Mutating an antibody against a bacterial 2Fe-2S domain

The target is a bacterial 2Fe-2S iron-sulfur cluster binding domain-containing protein: MADDTIQLEVDLDGAHHTLACGRNEPLLTAMLRLGLKAPHSCRMGECGTCMCTLLEGKVHLRNNEVLDPDDLAQGWILACQAIADTPTVKVKFPD

Starting antibody Fv, numbered sequentially along each chain: VH: EVQLVESGGGVVQPGGSLRLSCVASGFTVKDHSFNWVRQAPGKGLEWVAFVWRIINKQYYAESVRGRFTISRDDSKNTVFLQMDSLRPEDTAIYYCAKDPGYRKGSSSPHYFDHWGQGTLVTVSS VL: QSALTQPASVSGSPGQSITISCTGTSSDGRHIYHVSWYRQHPGEAPKAIIFDASKRPSGISNRFSGSKFGNTASLTISGLQAEDEADYYCAALVKRRKRLFGGGTKVTVL

Predicted complex (target, then binder):
């Protein structure tokens, strides 16, 4: 039961959302499945449209051809490639 | 009506500098990403630089990296290309081009939906 | 130079269909993404005619169609008209937000 999902919190367009996200499900996939209008395009880690900042928790990226080490150090992630490594993850999309 | 108007082209000697401007009307520069694309006389199109709408981050073709700087001033609805250490091979018409912008709830397209008429830069030896 | 290969020229008679190919290099095994096509008449700025491989911007005739299979995109112009005589460029998104153009194809209407 608990090992199937994590709690994903999303700030998008000034609104806060709380979602259940699969343990191995990309954050963007969960957002779109549940009707959030999150920014995206390639969904392959190559364009950067899905960039958001990680406010809480940890993630790893399956693929990243956009963000450099300085971006990662500032907390940027690619929602389409990010897999949660903690039970709760919070992200914020740019306005 | 969406318009992009480039200016600032001219004739310069090798090693010189120019600053191109791209003034936008009919839409807000803040909501879009911008590209500079050049075309040498009798040649094809070459992408030069890109500035991202989400963050102030810039990307360059290897041929111009370290010499050219793309920037935007949202308060003036304008995009710039600062060109330093110019070479004869930089001679071209320089176009400003924009993307269609962010789209909620659907995949955002990545193409140059509007172009200016271009400004000619001539670097004569 | 360009990593996208197009034929240098293609010709056809009025009313015929022609197809222009755009092939990415496979030197790094990477797929090209977000392929777009631009028409350029002499002395004019380029104009987008296809985006995302197969979609048309508003105002573009359905005589223009596009497709992509693997690392090759194609632009087809049906019902060829004199105004279609122009240079055509493909473009694609690649690594680190860079964009590449093909070398261009001159279309001649005979």
């Amino acid at each position: 039961m608990a090992d199937d999902t994590i709690q994903l919190e999303v700030d998008l367009d000034g609104a806060h959302h709380t979602l259940a996200c699969g343990r191995n499900e990309p954050l963007l996939t969960a957002m779109l499945r549940l009707g959030l209008k999150a920014p995206h395009s390639c969904r392959m880690g190559e364009c950067g449209t899905c960039m958001c900042t990680l406010l809480e928790g940890k993630v790893h990226l399956r693929n990243n051809e956009v963000l450099d080490p300085d971006d990662l150090a500032q907390g940027w992630i690619l929602a389409c490639q990010a897999i949660a490594d903690t039970p709760t993850v919070k992200v914020k999309f740019p306005d | 009506e969406v318009q992009l108007v480039e200016s600032g082209g001219g004739v310069v000697q090798p090693g010189g500098s120019l600053r191109l401007s791209c003034v936008a009307s009919g839409f807000t520069v803040k909501d879009h990403s911008f590209n500079w694309v050049r075309q040498a006389p009798g040649k094809g199109l070459e992408w030069v630089a890109f500035v991202w709408r989400i963050i102030n981050k810039q990307y360059y073709a290897e041929s111009v990296r370290g010499r050219f700087t793309i920037s935007r001033d949202d308060s003036k609805n304008t995009v710039f290309l600062q060109m330093d250490s110019l070479r004869p091979e930089d001679t071209a018409i320089y176009y400003c081009a924009k993307d269609p912008g962010y789209r909620k709830g659907s995949s955002s397209p990545h193409y140059f939906d509007h172009w200016g008429q271009g400004t000619l830069v001539t670097v004569s030896s | 130079q360009s990593a996208l290969t197009q034929p240098a020229s293609v010709s056809g008679s009025p009313g015929q269909s022609i197809t222009i190919s755009c092939t990415g290099t496979s030197s790094d095994g990477r797929h090209i993404y977000h392929v777009s096509w631009y028409r350029q008449h002499p002395g004019e700025a380029p104009k987008a005619i296809i985006f995302d491989a197969s979609k048309r911007p508003s105002g573009i005739s359905n005589r223009f169609s596009g497709s992509k299979f693997g690392n090759t995109a194609s632009l087809t112009i049906s019902g060829l008209q004199a105004e279609d005589e122009a240079d055509y460029y493909c473009a694609a998104l690649v690594k680190r937000r860079k964009r590449l153009f093909g070398g261009g194809t001159k279309v001649t209407v005979l």

All structures and outcomes here are computed predictions rather than laboratory measurements.

1. Heavy-chain W52 and I55, in CDR-H2, both contact target M51; W52 also meets G48 and V66, and I55 meets W76. True or false: W52→L with I55→R would cost binding. True, a large loss is predicted, and the starting design stays. No reliable pose emerges, but leucine may be too small to replace the tryptophan ring.

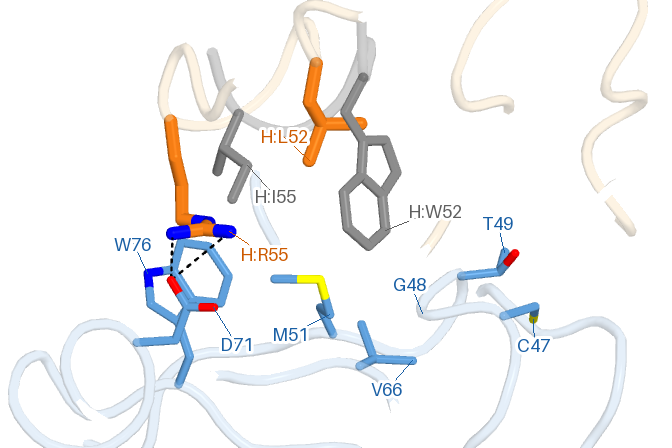
Heavy-chain W52→L and I55→R near target M51, V66 and W76, with old side chains gray, new ones orange and target residues blue. Dashes in these pictures mark polar contacts in a single prediction; the discussion ignores those that don't recur across predictions.

2. Heavy-chain S107, in CDR-H3, hydrogen-bonds through its backbone to target H40. If S107→H were the only difference, would binding remain the same? Yes, predicted binding hardly moves, and the starting design stays. Histidine contacts target S41 and bonds to its backbone, apparently an even trade.

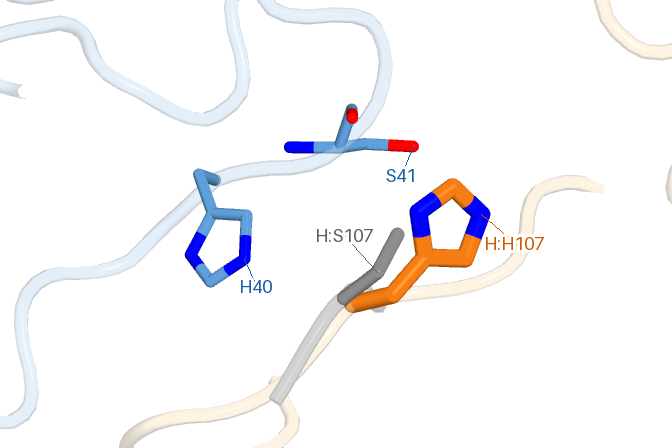
Heavy-chain S107→H beside target H40 and S41.

3. Heavy-chain R53 grazes target D95, I54 contacts T49 and S107 bonds to H40, while light-chain L93 rests on target C47. True or false: heavy-chain R53→L, I54→T and S107→E with light-chain L93→Y would outperform the starting design. False, the mutant is predicted to underperform and is dropped. Without a dependable pose, the cause is unclear.

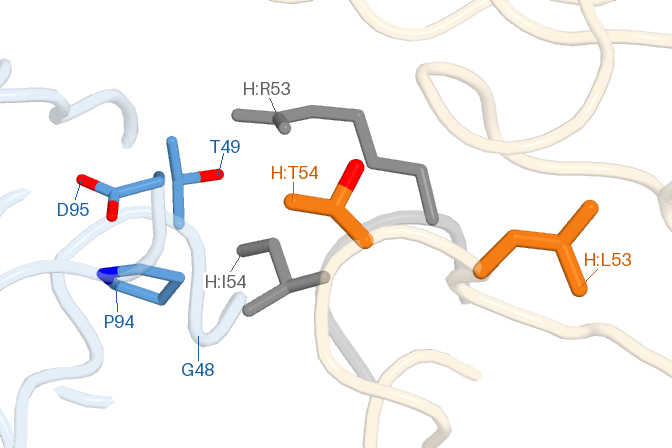
Heavy-chain R53→L and I54→T near target T49, P94 and D95.

4. Heavy-chain S108 makes backbone hydrogen bonds to target H40 and S41; light-chain I32 has no steady contact. Should we worry that S108→V with I32→G might wreck binding? No, predicted binding improves, making this the best design so far. Valine keeps those bonds and adds contact with target T49, while glycine stays clear. The added nonpolar packing probably helps, though neither mutation is tried alone.

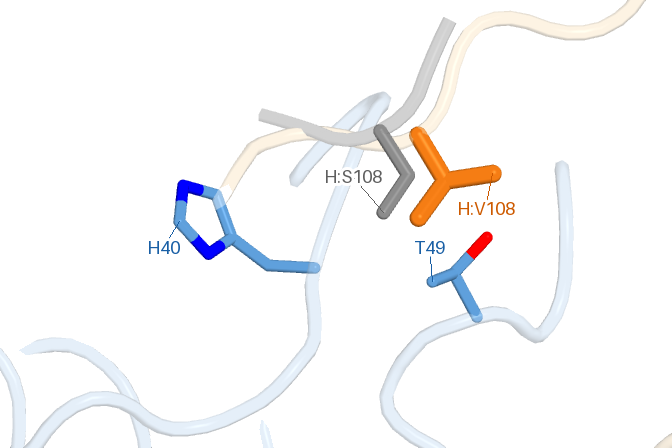
Heavy-chain S108→V beside target H40 and T49.

5. Heavy-chain K57 forms salt bridges with target D68 and D71, and S106 and S107 graze H40. Light-chain Y33 now touches target S41, C42 and M44. Does combining heavy-chain K57→D, S106→G and S107→Q with light-chain Y33→L favor binding or disfavor it? It strongly disfavors predicted binding and is dropped. The pose is uncertain, but an aspartate facing two target aspartates plausibly repels them.

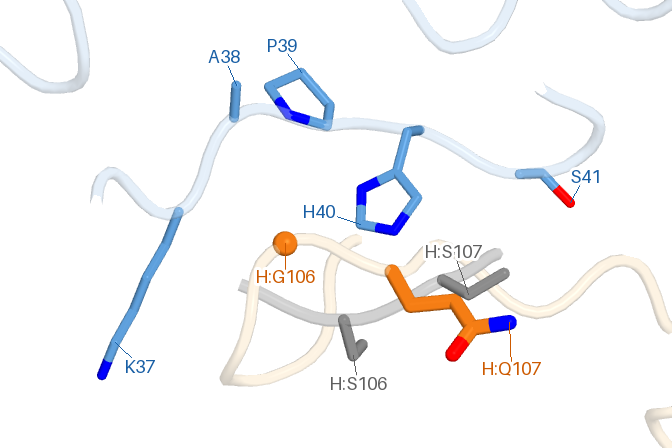
Heavy-chain S106→G and S107→Q near target K37, H40 and S41.

6. Heavy-chain V108 holds target H40, S41 and T49, while P109 has no steady partner. Light-chain H31 brushes target E46 and E65, and R97 contacts V66 and bonds to the C47 backbone. What consequence do heavy-chain V108→M and P109→R with light-chain H31→R and R97→E have? Predicted binding becomes much weaker, so none is kept. No trustworthy pose results; glutamate may be unable to replace arginine as a hydrogen-bond donor.

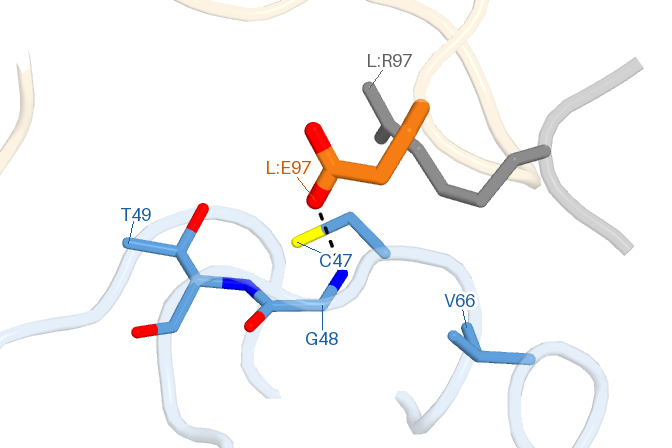
Light-chain R97→E near target C47 and V66.

7. Heavy-chain S106 only skims target H40. True or false: S106→G alone would cost binding. False, predicted binding is retained, and mutant 4 remains the best design so far. Glycine makes backbone hydrogen bonds with target H40, yet these bring no clear gain.

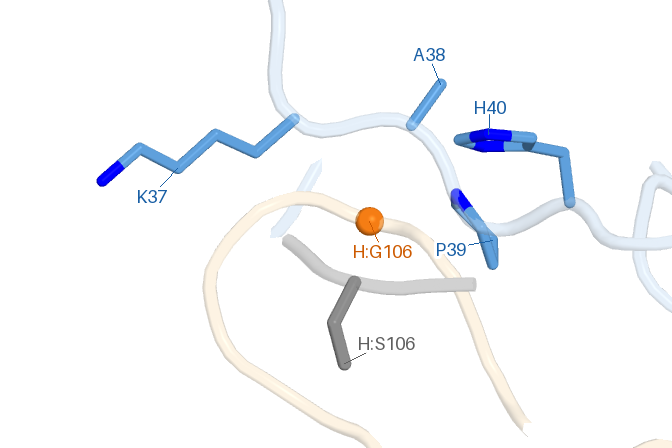
Heavy-chain S106→G near target P39 and H40.

8. Heavy-chain I55 lies on target M51 and W76, K104 pairs with D13, and S106 and S107 brush H40. If I55→R, K104→R, S106→G and S107→H were the only differences, would binding remain the same? No, it is predicted to increase, and all four carry forward. Heavy-chain R55 keeps its packing and adds a salt bridge to target D71. R104 still pairs with target D13, G106 bonds to H40 and H107 contacts S41. The new bridge may contribute, and arginine's acceptability here points to W52→L as the likelier problem in mutant 1.

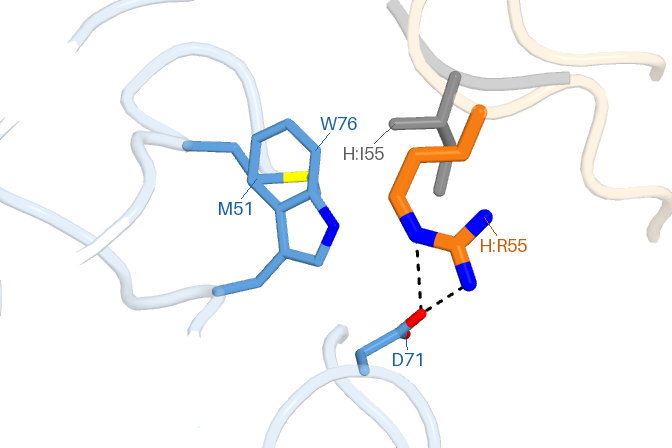
Heavy-chain I55→R beside target M51, D71 and W76.

9. Heavy-chain G101, in CDR-H3, makes no steady contact. True or false: G101→E would outperform the best design so far. False, the two are predicted to tie, so glycine stays. Glutamate finds no partner either, which probably explains the tie.

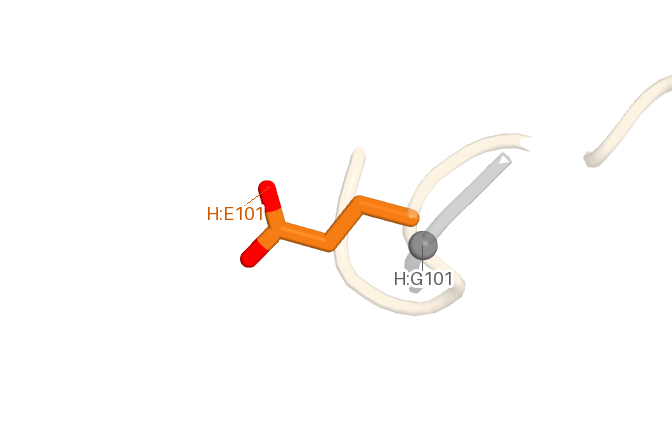
Heavy-chain G101→E, with no target residue close enough to draw.

10. Heavy-chain G105 grazes target K37, and H110 contacts C47 and hydrogen-bonds to T49; light-chain R99 has no steady contact. Is there reason to fear G105→D, H110→L and R99→T together? No, they enhance predicted binding and all carry forward. Leucine sits against target S41 and C47, aspartate only brushes K37, A38 and H40, and threonine stays clear. Nonpolar packing near the cysteine may outweigh the lost hydrogen bond, though the credit cannot be divided.

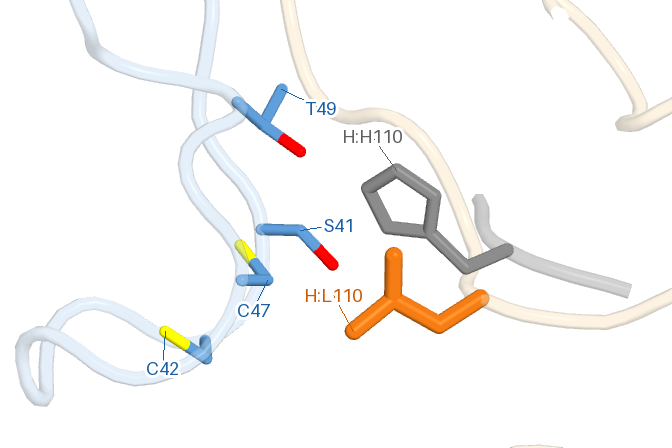
Heavy-chain H110→L near target S41, C47 and T49.

11. Heavy-chain G106 bonds to the target H40 backbone and H107 contacts H40 and S41; light-chain K95 meets target E65. Do G106→S, H107→M and K95→R together favor binding or disfavor it? They disfavor it in the prediction and are dropped. Methionine and arginine keep the same partners, and serine adds contacts with target K37, A38 and H40. Two light-chain contacts disappear elsewhere, but the contacts do not clearly explain the decline.

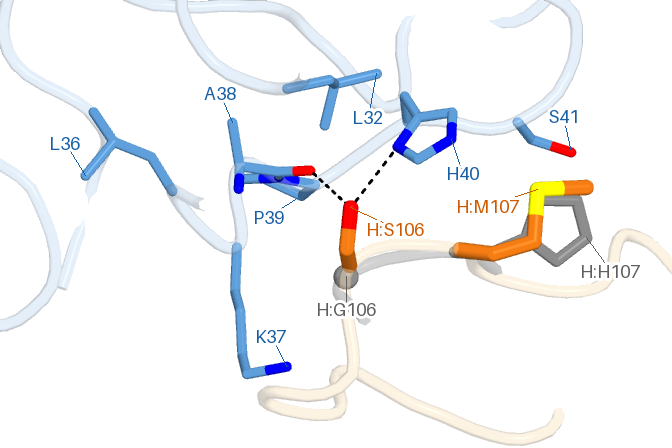
Heavy-chain G106→S and H107→M along target K37, A38, H40 and S41.

12. Heavy-chain I54 now contacts target P94, and K57 bridges D68 and D71; light-chain R97 bonds to the target C47 backbone. What do I54→V, K57→R and R97→K do to binding? It is predicted to weaken, so mutant 10 stays. All three keep their partners, but heavy-chain R53 loses its bond to target D95 and R55 its contact with W76. Even conservative mutations may unsettle neighbors.

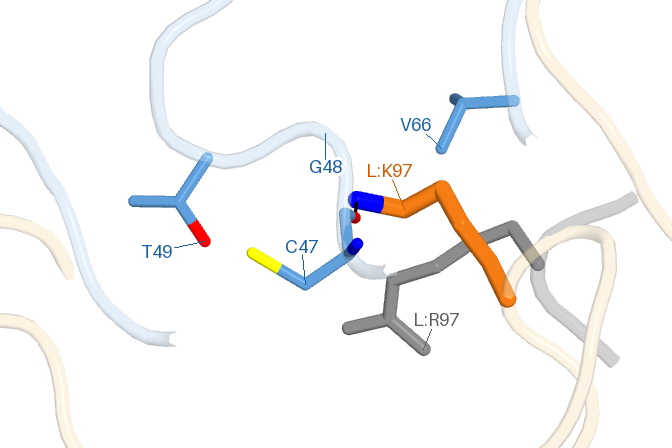
Light-chain R97→K near target C47 and V66.

13. Heavy-chain R55 touches target M51, W76 and D71, R104 grazes K37 and P109 grazes S41; light-chain H34 contacts target C42. True or false: heavy-chain R55→L, R104→E and P109→T with light-chain H34→I would cost binding. False, predicted binding holds, though nothing carries forward. Leucine and isoleucine preserve the packing, while glutamate and threonine lack steady contacts. The bridge to target D71 goes, perhaps offset by a new one from heavy-chain R103 to target D13.

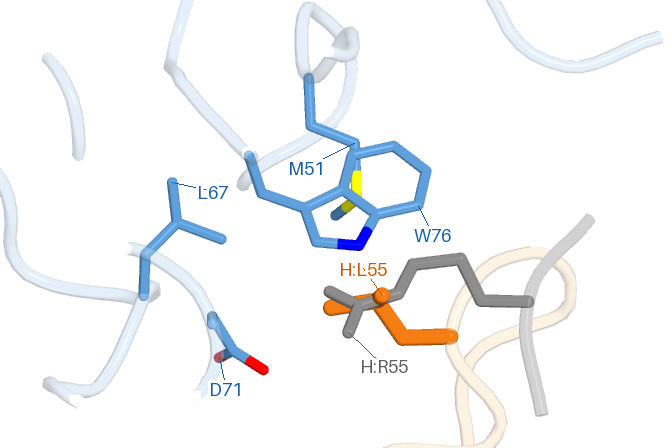
Heavy-chain R55→L beside target M51, D71 and W76.

14. Heavy-chain Y102 rests on target P39, and P109 skims S41. With Y102→N and P109→N as the only differences, would binding remain the same? Yes, according to the prediction, and mutant 10 stays. Neither asparagine makes steady contact, suggesting that the original contacts contribute little.

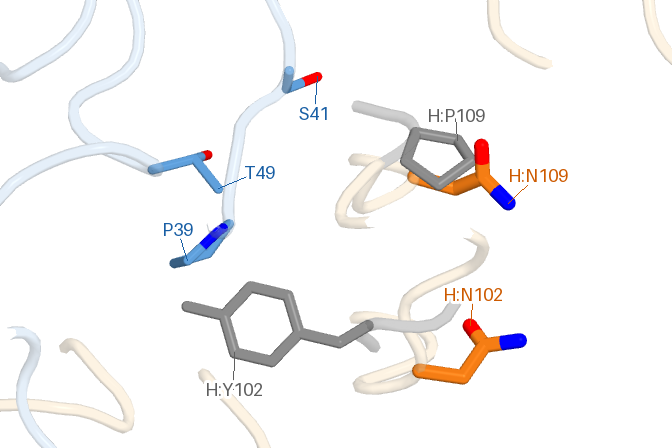
Heavy-chain Y102→N and P109→N near target P39 and S41.

15. Heavy-chain G106 and V108 both bond to the target H40 backbone, and V108 also meets S41 and T49. True or false: G106→S with V108→E would outperform the best design so far. False, it is predicted to underperform and is dropped. The backbone bonds survive, and serine adds contact with target K37 and A38. Glutamate lies against target T49 without a salt bridge, so burying its charge may be costly.

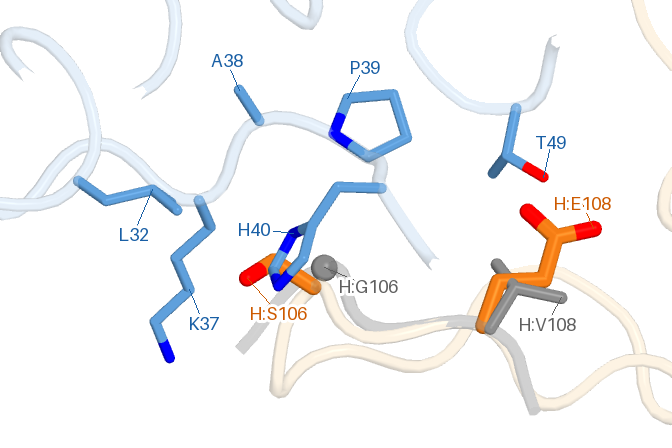
Heavy-chain G106→S and V108→E near target K37, H40 and T49.

16. Heavy-chain G106 pairs with the target H40 backbone, and L110 lies against S41 and C47. Should G106→E with L110→N worry us? Yes, binding is predicted to worsen, and neither is kept. Glutamate still touches target H40 but loses the backbone-to-backbone bond. Asparagine bonds to target S41 but leaves C47. Either loss could be responsible.

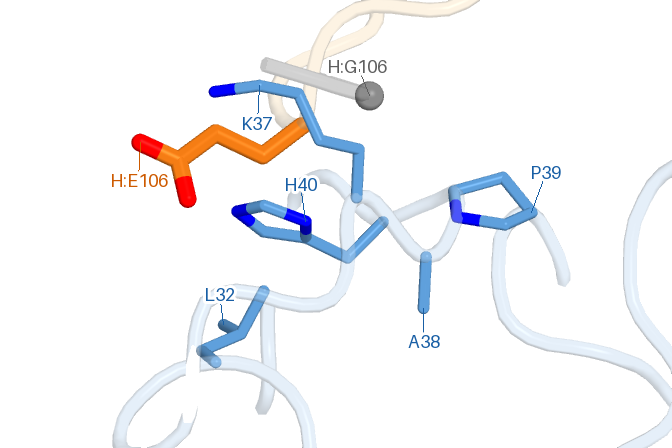
Heavy-chain G106→E near target K37, P39 and H40.

17. Heavy-chain D105 only brushes target K37, A38 and H40. Does D105→E favor binding or disfavor it? It favors predicted binding, giving a new best design so far. Glutamate forms a salt bridge with target K37, probably because its extra methylene brings the same charge within reach.

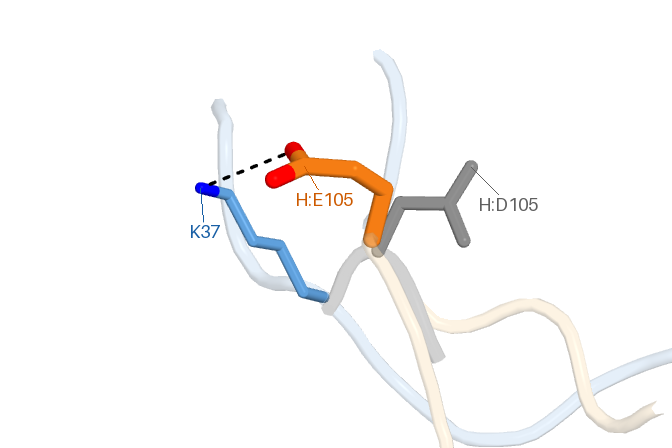
Heavy-chain D105→E beside target K37.

18. Heavy-chain R55 touches target M51, W76 and D71, and Y59 bonds to the V66 backbone. Light-chain R30 bridges to target E46, while Y33 now lacks steady contact. What consequence do heavy-chain R55→K and Y59→L with light-chain R30→K and Y33→Q have? Essentially none is predicted, so mutant 17 stays. Heavy-chain K55 keeps its partners and light-chain Q33 grazes target C42 and E46, but the other two lose contact. A new bridge from heavy-chain K57 to target D70 may compensate.

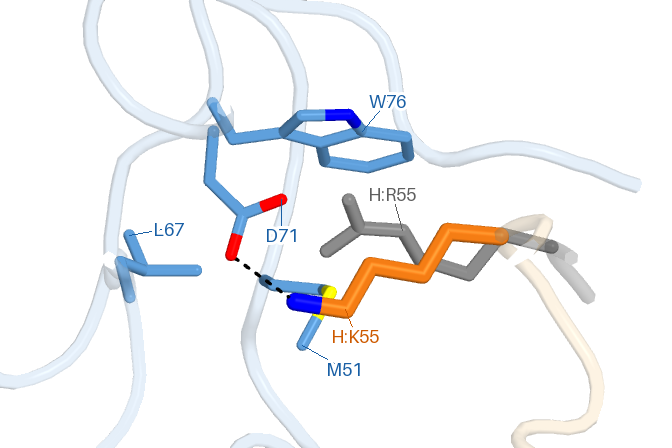
Heavy-chain R55→K beside target M51, D71 and W76.

The overall best is mutant 17, predicted to bind far better than the start. It carries heavy-chain I55→R, K104→R, G105→E, S106→G, S107→H, S108→V and H110→L, plus light-chain I32→G and R99→T.

Its sequence: VH: EVQLVESGGGVVQPGGSLRLSCVASGFTVKDHSFNWVRQAPGKGLEWVAFVWRIRNKQYYAESVRGRFTISRDDSKNTVFLQMDSLRPEDTAIYYCAKDPGYRREGHVPLYFDHWGQGTLVTVSS VL: QSALTQPASVSGSPGQSITISCTGTSSDGRHGYHVSWYRQHPGEAPKAIIFDASKRPSGISNRFSGSKFGNTASLTISGLQAEDEADYYCAALVKRRKTLFGGGTKVTVL

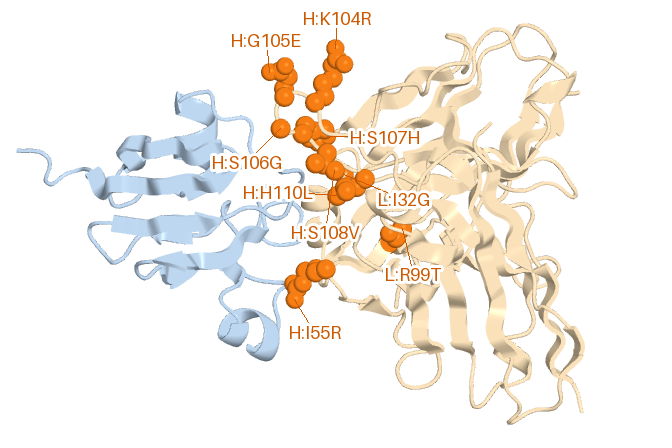
The whole final complex, with the target pale blue, the binder pale orange and side chains that differ from the start as orange spheres.

The predictions favor a CDR-H3 whose backbone bonds to target H40 and S41, with heavy-chain G106 and compact nonpolar side chains at 108 and 110 covering target T49 and C47. Heavy-chain E105, reaching target K37, is the only gain isolated by a single mutation.

In CDR-H2, they favor heavy-chain W52 on target G48 and M51, and K57 facing target D68 and D71. Heavy-chain 55 seems to need a side chain that covers target M51 and W76, with positive charge optional. Light-chain L93 and R97 hold target C47. Heavy-chain 101 tolerates glutamate, and 102 and 109 tolerate asparagine.

The predictions argue against shrinking heavy-chain W52, placing acids at heavy-chain 57 or 108 or light-chain 97, and putting asparagine at heavy-chain 110, although each warning comes from a mutant with several changes. More contacts alone do not guarantee better predicted binding.